Antibody Fv design against an HTH araC/xylS-type domain-containing protein from Alphaproteobacteria

Target: MVAYNFQAQFAPDVESGRKRQTIRRDGKRRHARPGEAVQLYTGMRTKGCRQLGTGICTTSTYCAIREDGITLGNHPKVNIAEFARADGFRDFDHMKQWFRETHGLPFTGRLIAWEPQSS

Starting Fv, numbered sequentially along each chain: VH: EVQLVESGAEVKKPGSSVKVSCMASGGTSSTNVYSWVRQAPGQGLEWMGGINSFINFTNYAQKFQGRVTITADASTSTVYMELSSLRSEDTAVYYCARYSFLRKGSQYPLEMGVWGQGTTVTVSS VL: QSALTQPASLSGSPGQSITISCSGSSSDMGDDNEVSWYQQHPGKAPKLIIYDVSTRPSGVSDRLSGSKSGTTASLTISGLQAEDEADYYCSSADVDLIVVFGGGTKLTVL

Structure prediction before any mutation:
């Protein structure tokens, strides 16, 4: 079981099931693997911590974000506007700017996607 | 339960392309993850690639890189596989398979639990 | 050739047990790989009979069991019956869901 925290701006889309993916840097803690449960939060490590939902991982793969595009796994992503909207952005320019400001570009890490669990 | 219905048999000339469809119906335990698997006459199963159709993410077997394209149309619950530059050795039955969450303790492994009936593609000059 | 090695054919008599092996490299059959088995009768699509090394889907006979030691997986069919005559394939999947199959084993019940 792996927990993921979301900034307040993404929380409504995660909670509604419109956002079913996240792009994270590799770090000390491992990322979810297909078939593994995910727990979704906002405000982790704060008094405002709230659970947004749960899911089961369907995809866990390499992701790179560059000024000129996105690579998923070993392929350039073809429809990057649709991908950016699925990740909670208006379009690729919005996503690119957010990643540039938050992490710097080029960014490398992992795409994690899940199927929300029904109650 | 989930059913997968594939498009009909095709006869193709070398050098052309084929596009096979796989339409899904029913099933609440199924995912948006699919694979395409082919089988030449008298031969074994060969994984070609897969798609997570919700996030539109594809992976392909190294052997088929550059010749195969897997796409999806969510509005019709249909997944497609297109194979280009056909050769006689591409003569095979082409299966689509849909992944389901199956249970193992606290885990829900994704497995190819539902298969289409197969589409025969014959490549002959 | 197939990434996973299976015997091409095996045979057994009704009531006996048989075991089909499936071997691969540590990258294809290591601790991080998910192993499954499929049964295929002539003219039919493959049917999942074992997943995650040893688990049976609902509706699959308890005469079928799976195991793995090191980089070798095994499918055992006990109490062999005529309906078990089929082709059997192992598969492995990595974390990216890239799948490889064994070459298949034709099981004959004599």
């Amino acid at each position: 079981m792996v927990a993921y925290n979301f900034q307040a701006q993404f929380a409504p889309d995660v909670e509604s099931g419109r956002k079913r993916q996240t792009i994270r840097r590799d770090g000390k803690r491992r990322h979810a693997r297909p078939g593994e449960a995910v727990q979704l939060y906002t405000g982790m490590r704060t008094k405002g911590c709230r659970q947004l939902g749960t899911g089961i991982c369907t995809t866990s793969t390499y992701c790179a974000i560059r000024e000129d595009g996105i690579t998923l796994g070993n392929h350039p992503k073809v429809n990057i506007a649709e991908f950016a909207r699925a990740d909670g952005f208006r379009d690729f320019d919005h996503m690119k700017q957010w990643f540039r400001e938050t992490h710097g570009l080029p960014f490398t890490g992992r795409l994690i996607a899940w199927e929300p669990q029904s109650s | 339960e989930v059913q997968l219905v594939e498009s009909g048999a095709e006869v193709k000339k070398p050098g052309s392309s084929v596009k096979v469809s796989c339409m899904a119906s029913g099933g609440t335990s199924s995912t948006n993850v699919y694979s395409w698997v082919r089988q030449a006459p008298g031969q074994g199963l060969e994984w070609m690639g897969g798609i997570n159709s919700f996030i539109n993410f594809t992976n392909y077997a190294q052997k088929f890189q550059g010749r195969v394209t897997i796409t999806a149309d969510a509005s019709t619950s249909t997944v497609y596989m297109e194979l280009s530059s056909l050769r006689s050795e591409d003569t095979a039955v082409y299966y689509c398979a849909r992944y389901s969450f199956l249970r193992k303790g606290s885990q829900y492994p994704l497995e190819m639990g539902v298969w289409g009936q197969g589409t025969t593609v014959t490549v002959s000059s | 050739q197939s990434a996973l090695t299976q015997p091409a054919s095996l045979s057994g008599s009704p009531g006996q047990s048989i075991t089909i092996s499936c071997s691969g490299s540590s990258s294809d059959m290591g601790d991080d790989n998910e192993v499954s088995w499929y049964q295929q009768h002539p003219g039919k699509a493959p049917k999942l009979i074992i997943y995650d090394v040893s688990t049976r889907p609902s509706g699959v006979s308890d005469r079928l069991s799976g195991s793995k030691s090191g980089t070798t997986a095994s499918l055992t069919i006990s109490g062999l019956q005529a309906e078990d005559e089929a082709d059997y394939y192992c598969s492995s999947a990595d974390v990216d869901l890239i799948v490889v199959f064994g070459g298949g084993t034709k099981l004959t019940v004599l």

All structures and binding outcomes here are computational predictions, and none has been measured.

1. Heavy Phe57Gly and light Asp96Gly. Phe57 rests against target Thr59, Thr61 and Leu72, while Asp96 hydrogen-bonds to target Thr61 and forms a salt bridge with Arg110. Computed binding goes down sharply, with no reliable pose. Losing both side chains probably strips this patch of its grip. The starting design remains the parent.

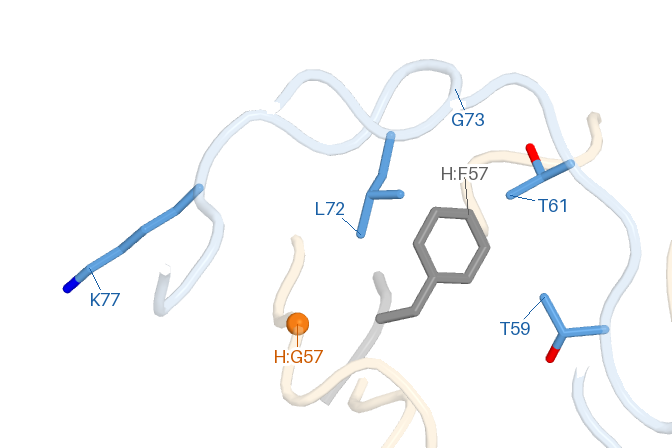
Heavy Phe57Gly near target Thr59, Thr61 and Leu72, with old side chains gray, new ones orange and target residues blue. Dashes in these pictures mark polar contacts in a single prediction; a bond that most other predictions lack is treated as absent in the text.

2. Heavy Gln107Arg and light Asp32His. Gln107 grazes target Gly35 and Glu36; Asp32 holds target Arg33 through a salt bridge and a backbone hydrogen bond. The mutant is far less likely to bind, by the model, and has no dependable placement. Either the lost charge pair or the bulky new arginine could be responsible.

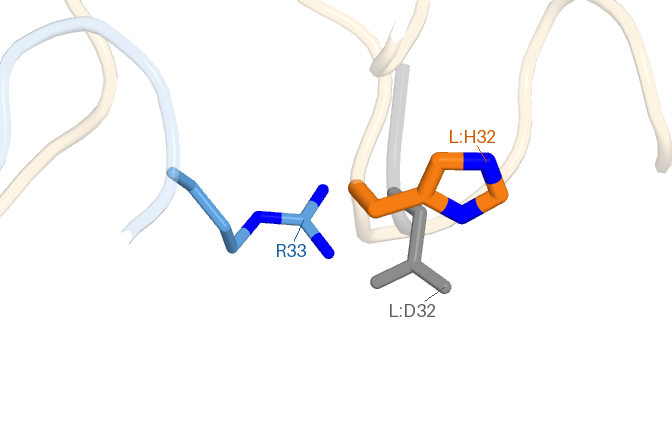
Light Asp32His beside target Arg33, overlaid on the parent's pose.

3. Heavy Asn56Asp, heavy Phe57Trp and light Val95Ile. Asn56 makes a backbone hydrogen bond to target Lys77, Phe57 covers target Thr59, Thr61 and Leu72, and Val95 touches target Arg33. This mutant is predicted to bind much worse. No credible complex emerges, so contacts cannot identify the cause.

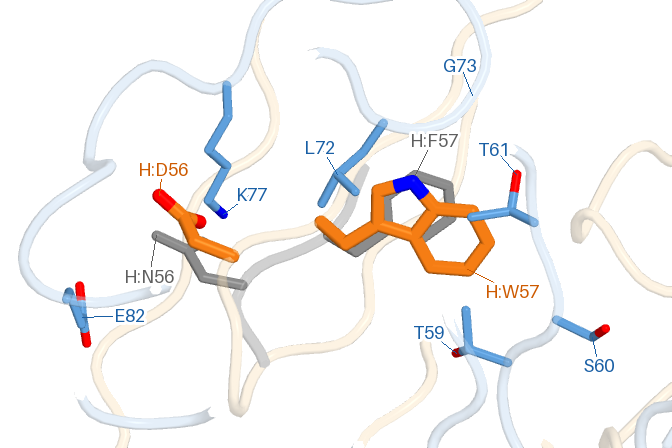
Heavy Phe57Trp and Asn56Asp near target Thr61, Leu72 and Lys77, overlaid on the parent's pose.

4. Heavy Asn32Ser and light Glu34Tyr. Asn32 only brushes target Glu115, and Glu34 has no lasting contact. Computed binding goes up. Ser32 hydrogen-bonds to Glu115 through backbone and side chain, while Tyr34 lies against target Arg33 and hydrogen-bonds to it and to the Pro34 backbone. Both plausibly help, and this mutant becomes the parent.

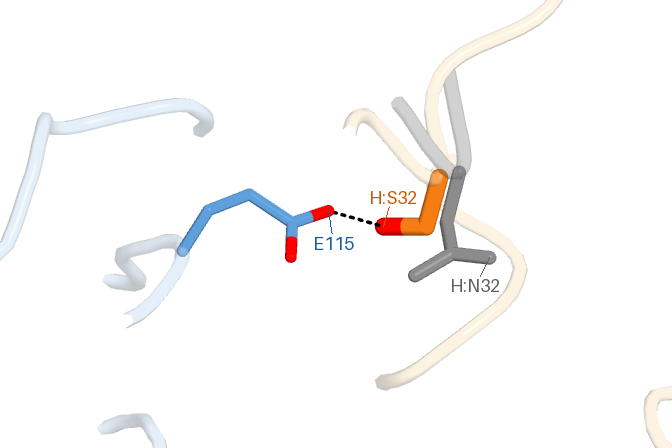
Heavy Asn32Ser beside target Glu115.

5. Heavy Ser32Val, Phe57Tyr and Asn59Leu. Ser32 bonds to target Glu115, Phe57 covers the target's Thr61 patch, and Asn59 skims target Asn74 and His75. Computed binding is about unchanged, and the parent stays. Val32 loses Glu115, but Tyr57 hydrogen-bonds to Thr61 and the Asn74 backbone, Leu59 meets Asn74, and heavy Thr58 engages His75. Gains and losses may cancel.

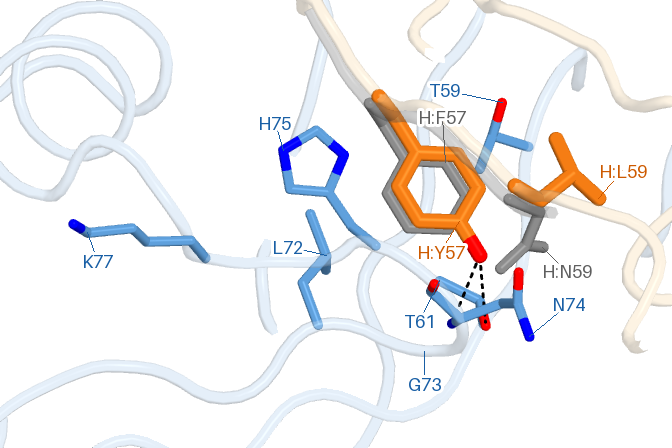
Heavy Phe57Tyr and Asn59Leu near target Thr61, Asn74 and His75.

6. Heavy Ser32Trp, heavy Tyr108Gln and light Ile98Val. Ser32 holds target Glu115; Tyr108 leans on target Ile56 and pairs backbones with Gly35; Ile98 grazes target Asn74. The mutant is inferior by the score. None of the new residues keeps a stable contact, and heavy Val33 leaves target Thr58. New hydrogen bonds to target His75 apparently cannot compensate.

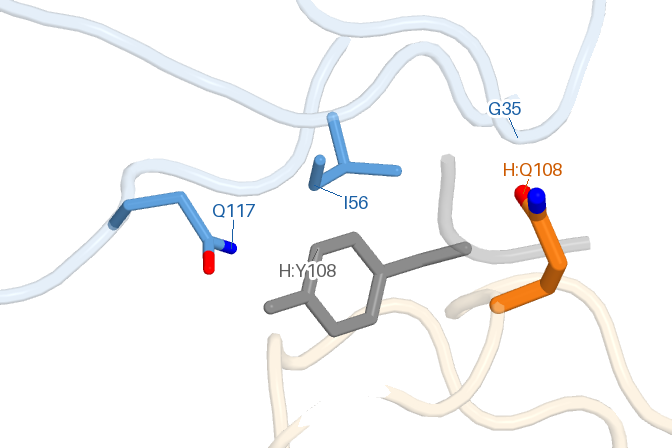
Heavy Tyr108Gln near target Gly35 and Ile56.

7. Heavy Phe57Tyr and light Asp96Thr. Both old residues touch target Thr61, and Asp96 also pairs with target Arg110. Computed binding drops steeply, leaving no trustworthy pose. Since mutant 5 tolerates Tyr57, suspicion falls on removing the negative charge opposite Arg110.

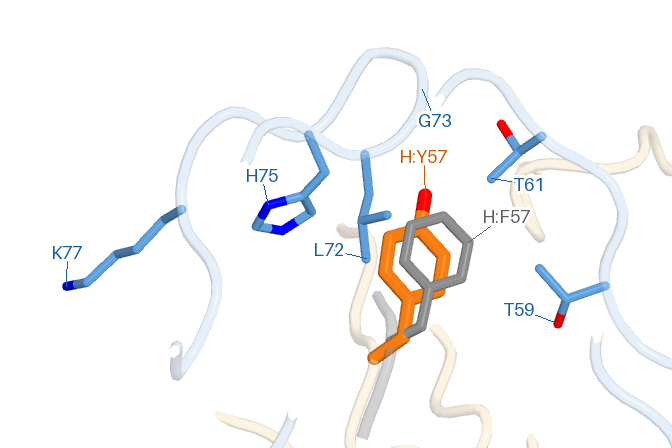
Heavy Phe57Tyr near target Thr59, Thr61 and Leu72.

8. Heavy Ser32Ile and light Tyr34Met. Ser32 bonds to target Glu115, and Tyr34 to target Arg33 and Pro34. The model rates this mutant less likely to bind. Both positions lose their contacts, probably because neither replacement offers a hydroxyl, although heavy Ser30 picks up Glu115.

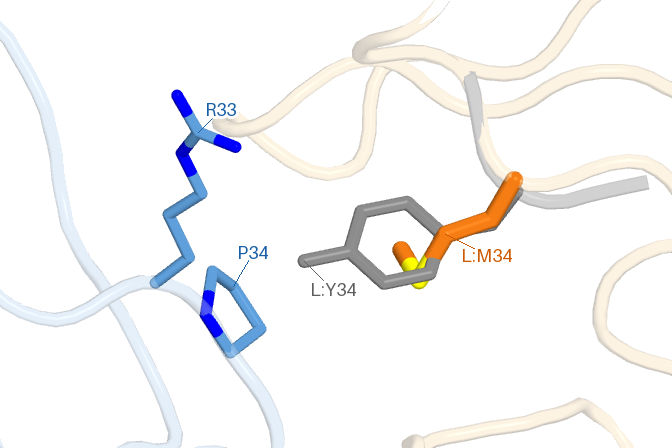
Light Tyr34Met beside target Arg33 and Pro34.

9. Heavy Ser32Arg and Tyr108Val. The old residues engage target Glu115, and target Gly35 and Ile56, respectively. Predicted binding is worse. Arg32 does not pair with Glu115 despite its opposite charge, leaving it to heavy Ser30, and Val108 keeps only Ile56. The heavy Leu110 contact with target Thr58 and the light Asp96 salt bridge also vanish, suggesting wider loosening.

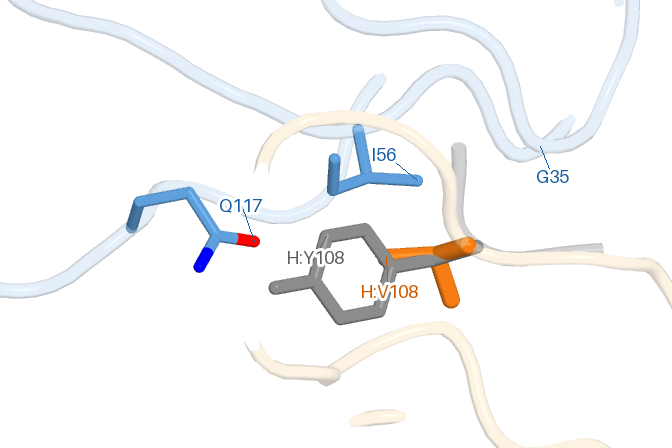
Heavy Tyr108Val near target Gly35 and Ile56.

10. Heavy Ser53Thr, heavy Phe54Trp and light Asp96Glu. Ser53 has no persistent contact, Phe54 lies against target Arg20, and Asp96 links target Thr61 and Arg110. The mutant is superior by the score and becomes the parent. These positions keep the same partners, so contacts do not explain the gain. A broader ring against Arg20 or a longer reach to Arg110 might contribute.

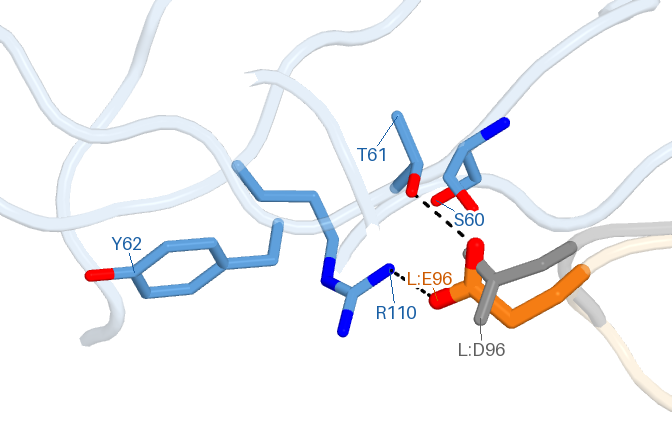
Light Asp96Glu near target Thr61 and Arg110.

11. Heavy Leu110Ser, light Val95Gln and light Glu96Leu. On the target, Leu110 touches Pro34 and Thr58, Val95 touches Arg33, and Glu96 holds Thr61 and Arg110. Computed binding goes far down. The Fv docks differently, with Ser110 at target Arg45, Gln95 at Asn5, and Leu96 along Ala3 to Asn5. Losing the acid and nonpolar contacts together probably undoes the original fit.

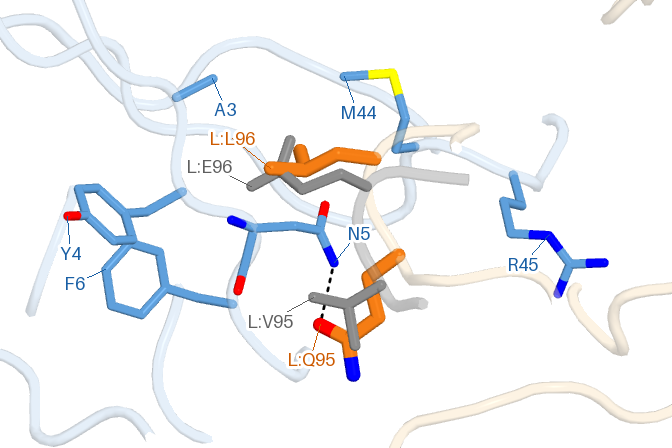
Light Glu96Leu and Val95Gln near target Ala3, Tyr4 and Asn5, with the parent overlaid on the mutant's pose.

12. Heavy Asn52Leu and Thr58Tyr. Asn52 hydrogen-bonds to target Thr58 and Thr59, while heavy Thr58 lightly touches target His75. The mutant is predicted to bind far worse. Tyr58 engages target His75 and Pro76, but Leu52 merely rests on Thr59. Heavy Ile55 and Phe57 both leave Thr59, and Ile55 loses target Ala113, suggesting that Asn52 normally seats this loop.

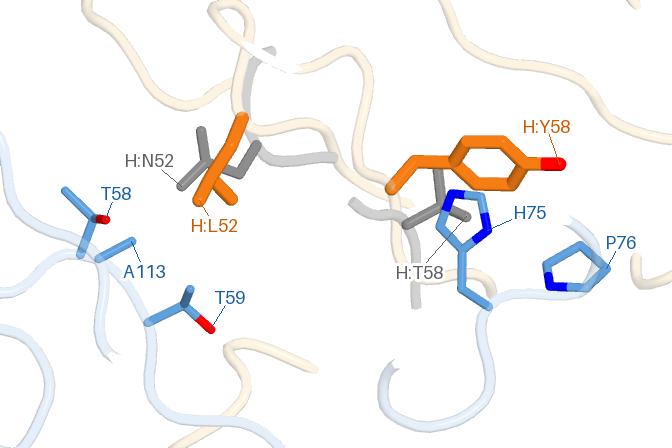
Heavy Thr58Tyr and Asn52Leu near target Thr58, Thr59, His75 and Pro76.

13. Heavy Phe57Tyr and light Asp32Gln. Phe57 covers target Thr59, Thr61 and Leu72; Asp32 has a salt bridge and backbone hydrogen bond to target Arg33. This mutant is more likely to bind, by the model, and becomes the parent. Tyr57 keeps the ring contacts, reaches target His75 and hydrogen-bonds to Thr61. Gln32 trades the salt bridge for a hydrogen bond, so a charge there seems dispensable.

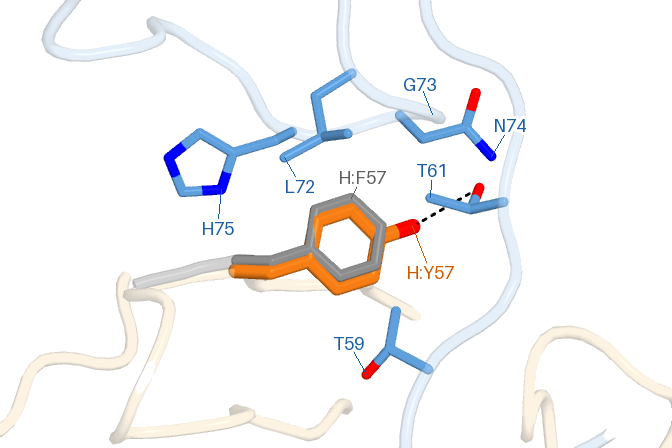
Heavy Phe57Tyr near target Thr59, Thr61, Leu72 and His75.

14. Heavy Trp54Leu, Phe101Asn and Tyr108Leu. On the target, Trp54 meets Arg20, Phe101 spans Ile56, Thr58 and Glu115, and Tyr108 holds Gly35 and Ile56. Computed binding goes down. Leu54 touches Arg20 and Glu115, but Asn101 disengages and Leu108 loses the Gly35 bond. Thinner cover around Ile56 is a plausible cause.

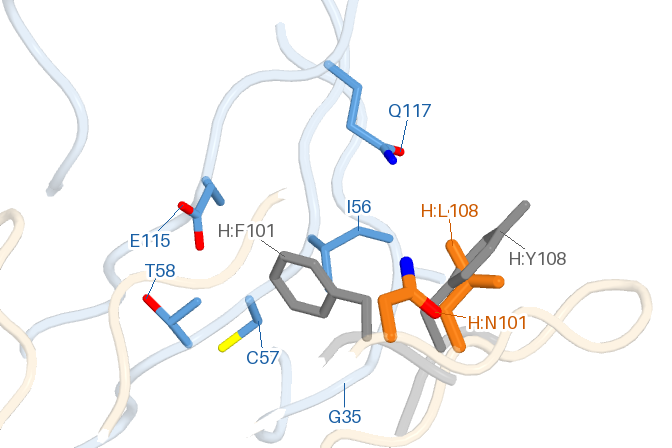
Heavy Tyr108Leu and Phe101Asn near target Gly35, Ile56, Thr58 and Glu115.

15. Heavy Phe101Met and light Asn33Leu. Phe101 sits on target Ile56, Thr58 and Glu115; Asn33 brushes target Arg33. The mutant is roughly level by the score, and the parent is kept. Met101 retains Ile56 and Glu115, Leu33 makes no lasting contact, and light Gln32 loses a hydrogen bond to Arg33. Another large nonpolar residue seems adequate at heavy 101.

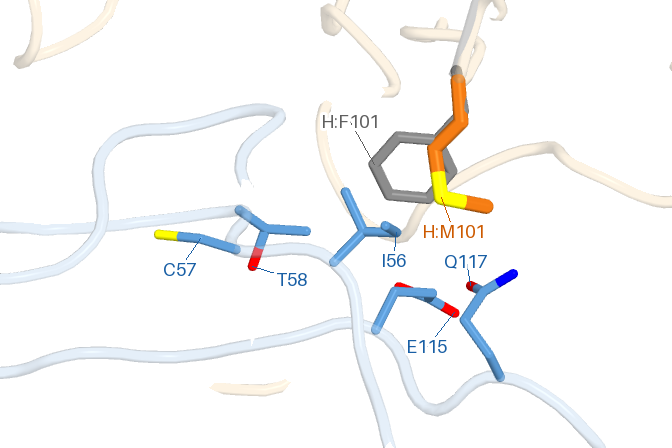
Heavy Phe101Met near target Ile56, Thr58 and Glu115.

16. Heavy Ile55Val, Phe101Gly and Leu110Tyr. Ile55 touches target Thr59 and Ala113, Phe101 spans target Ile56, Thr58 and Glu115, and Leu110 also meets Thr58. Predicted binding is much worse, with no convincing pose. A gap at 101 or crowding at 110 could each disrupt the fit.

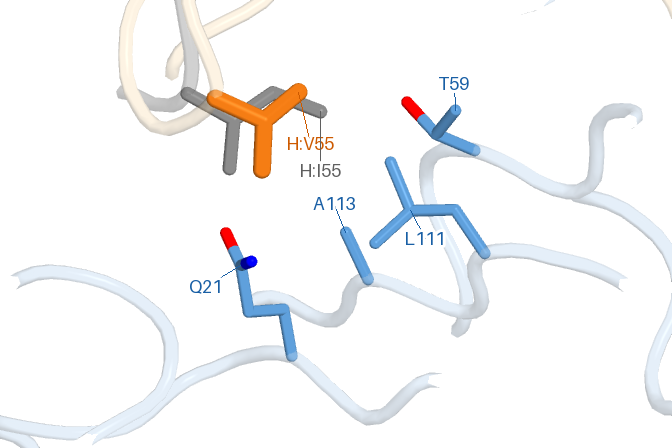
Heavy Ile55Val near target Thr59 and Ala113.

17. Heavy Trp54Arg and Leu110Phe. Trp54 rests on target Arg20, and Leu110 on target Thr58. The mutant is inferior by the score. Arg54 puts positive charge beside Arg20, and Phe110 adds target Pro34. Meanwhile heavy Val33 loses target Thr58, and heavy Tyr57 and Thr58 no longer lie against target His75. Repulsion, extra bulk or both may shift the Fv.

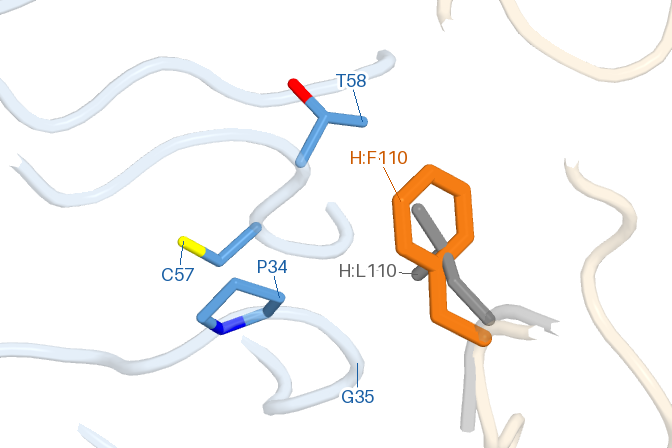
Heavy Leu110Phe near target Pro34 and Thr58.

The best design is mutant 13, which is predicted to bind far better than the start and has a confidently modelled interface. It carries heavy Asn32Ser, Ser53Thr, Phe54Trp and Phe57Tyr, with light Asp32Gln, Glu34Tyr and Asp96Glu.

Final sequence: VH: EVQLVESGAEVKKPGSSVKVSCMASGGTSSTSVYSWVRQAPGQGLEWMGGINTWINYTNYAQKFQGRVTITADASTSTVYMELSSLRSEDTAVYYCARYSFLRKGSQYPLEMGVWGQGTTVTVSS VL: QSALTQPASLSGSPGQSITISCSGSSSDMGDQNYVSWYQQHPGKAPKLIIYDVSTRPSGVSDRLSGSKSGTTASLTISGLQAEDEADYYCSSADVELIVVFGGGTKLTVL

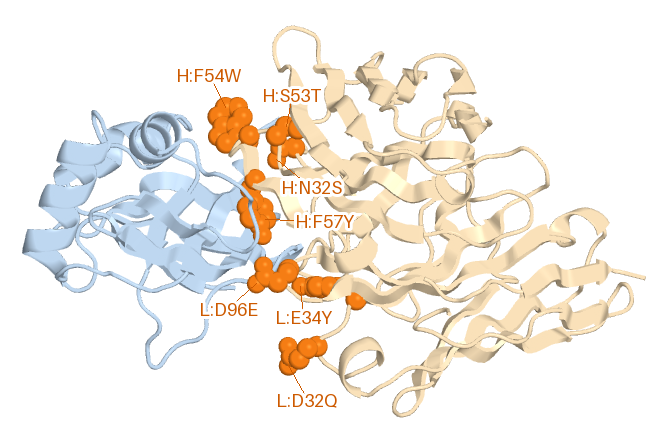
The final complex, with the target pale blue, the Fv pale orange and side chains differing from the start as orange spheres.

Since mutations always come in groups, single-position preferences are inferences. The predictions favor covering the target strand from Ile56 to Thr61 with nonpolar and aromatic groups: Val at heavy 33, Ile at 55, Tyr at 57 and 108, Phe or Met at 101, and Leu at 110. Heavy Asn52 supplies hydrogen bonds to the strand's threonines.

Around that strand, they favor an acid at light 96 for target Arg110, a small hydroxyl side chain at heavy 32 for target Glu115, and an aromatic ring at heavy 54 for target Arg20. Target Arg33 and Pro34 suit Tyr at light 34, with Gln or Asp at light 32.

The changes to avoid, by the model, are neutralizing light 96, making heavy 52 nonpolar, enlarging heavy 32, putting small residues at heavy 57 or 101, replacing heavy Tyr108 or Leu110, and bringing positive charge up to target Arg20.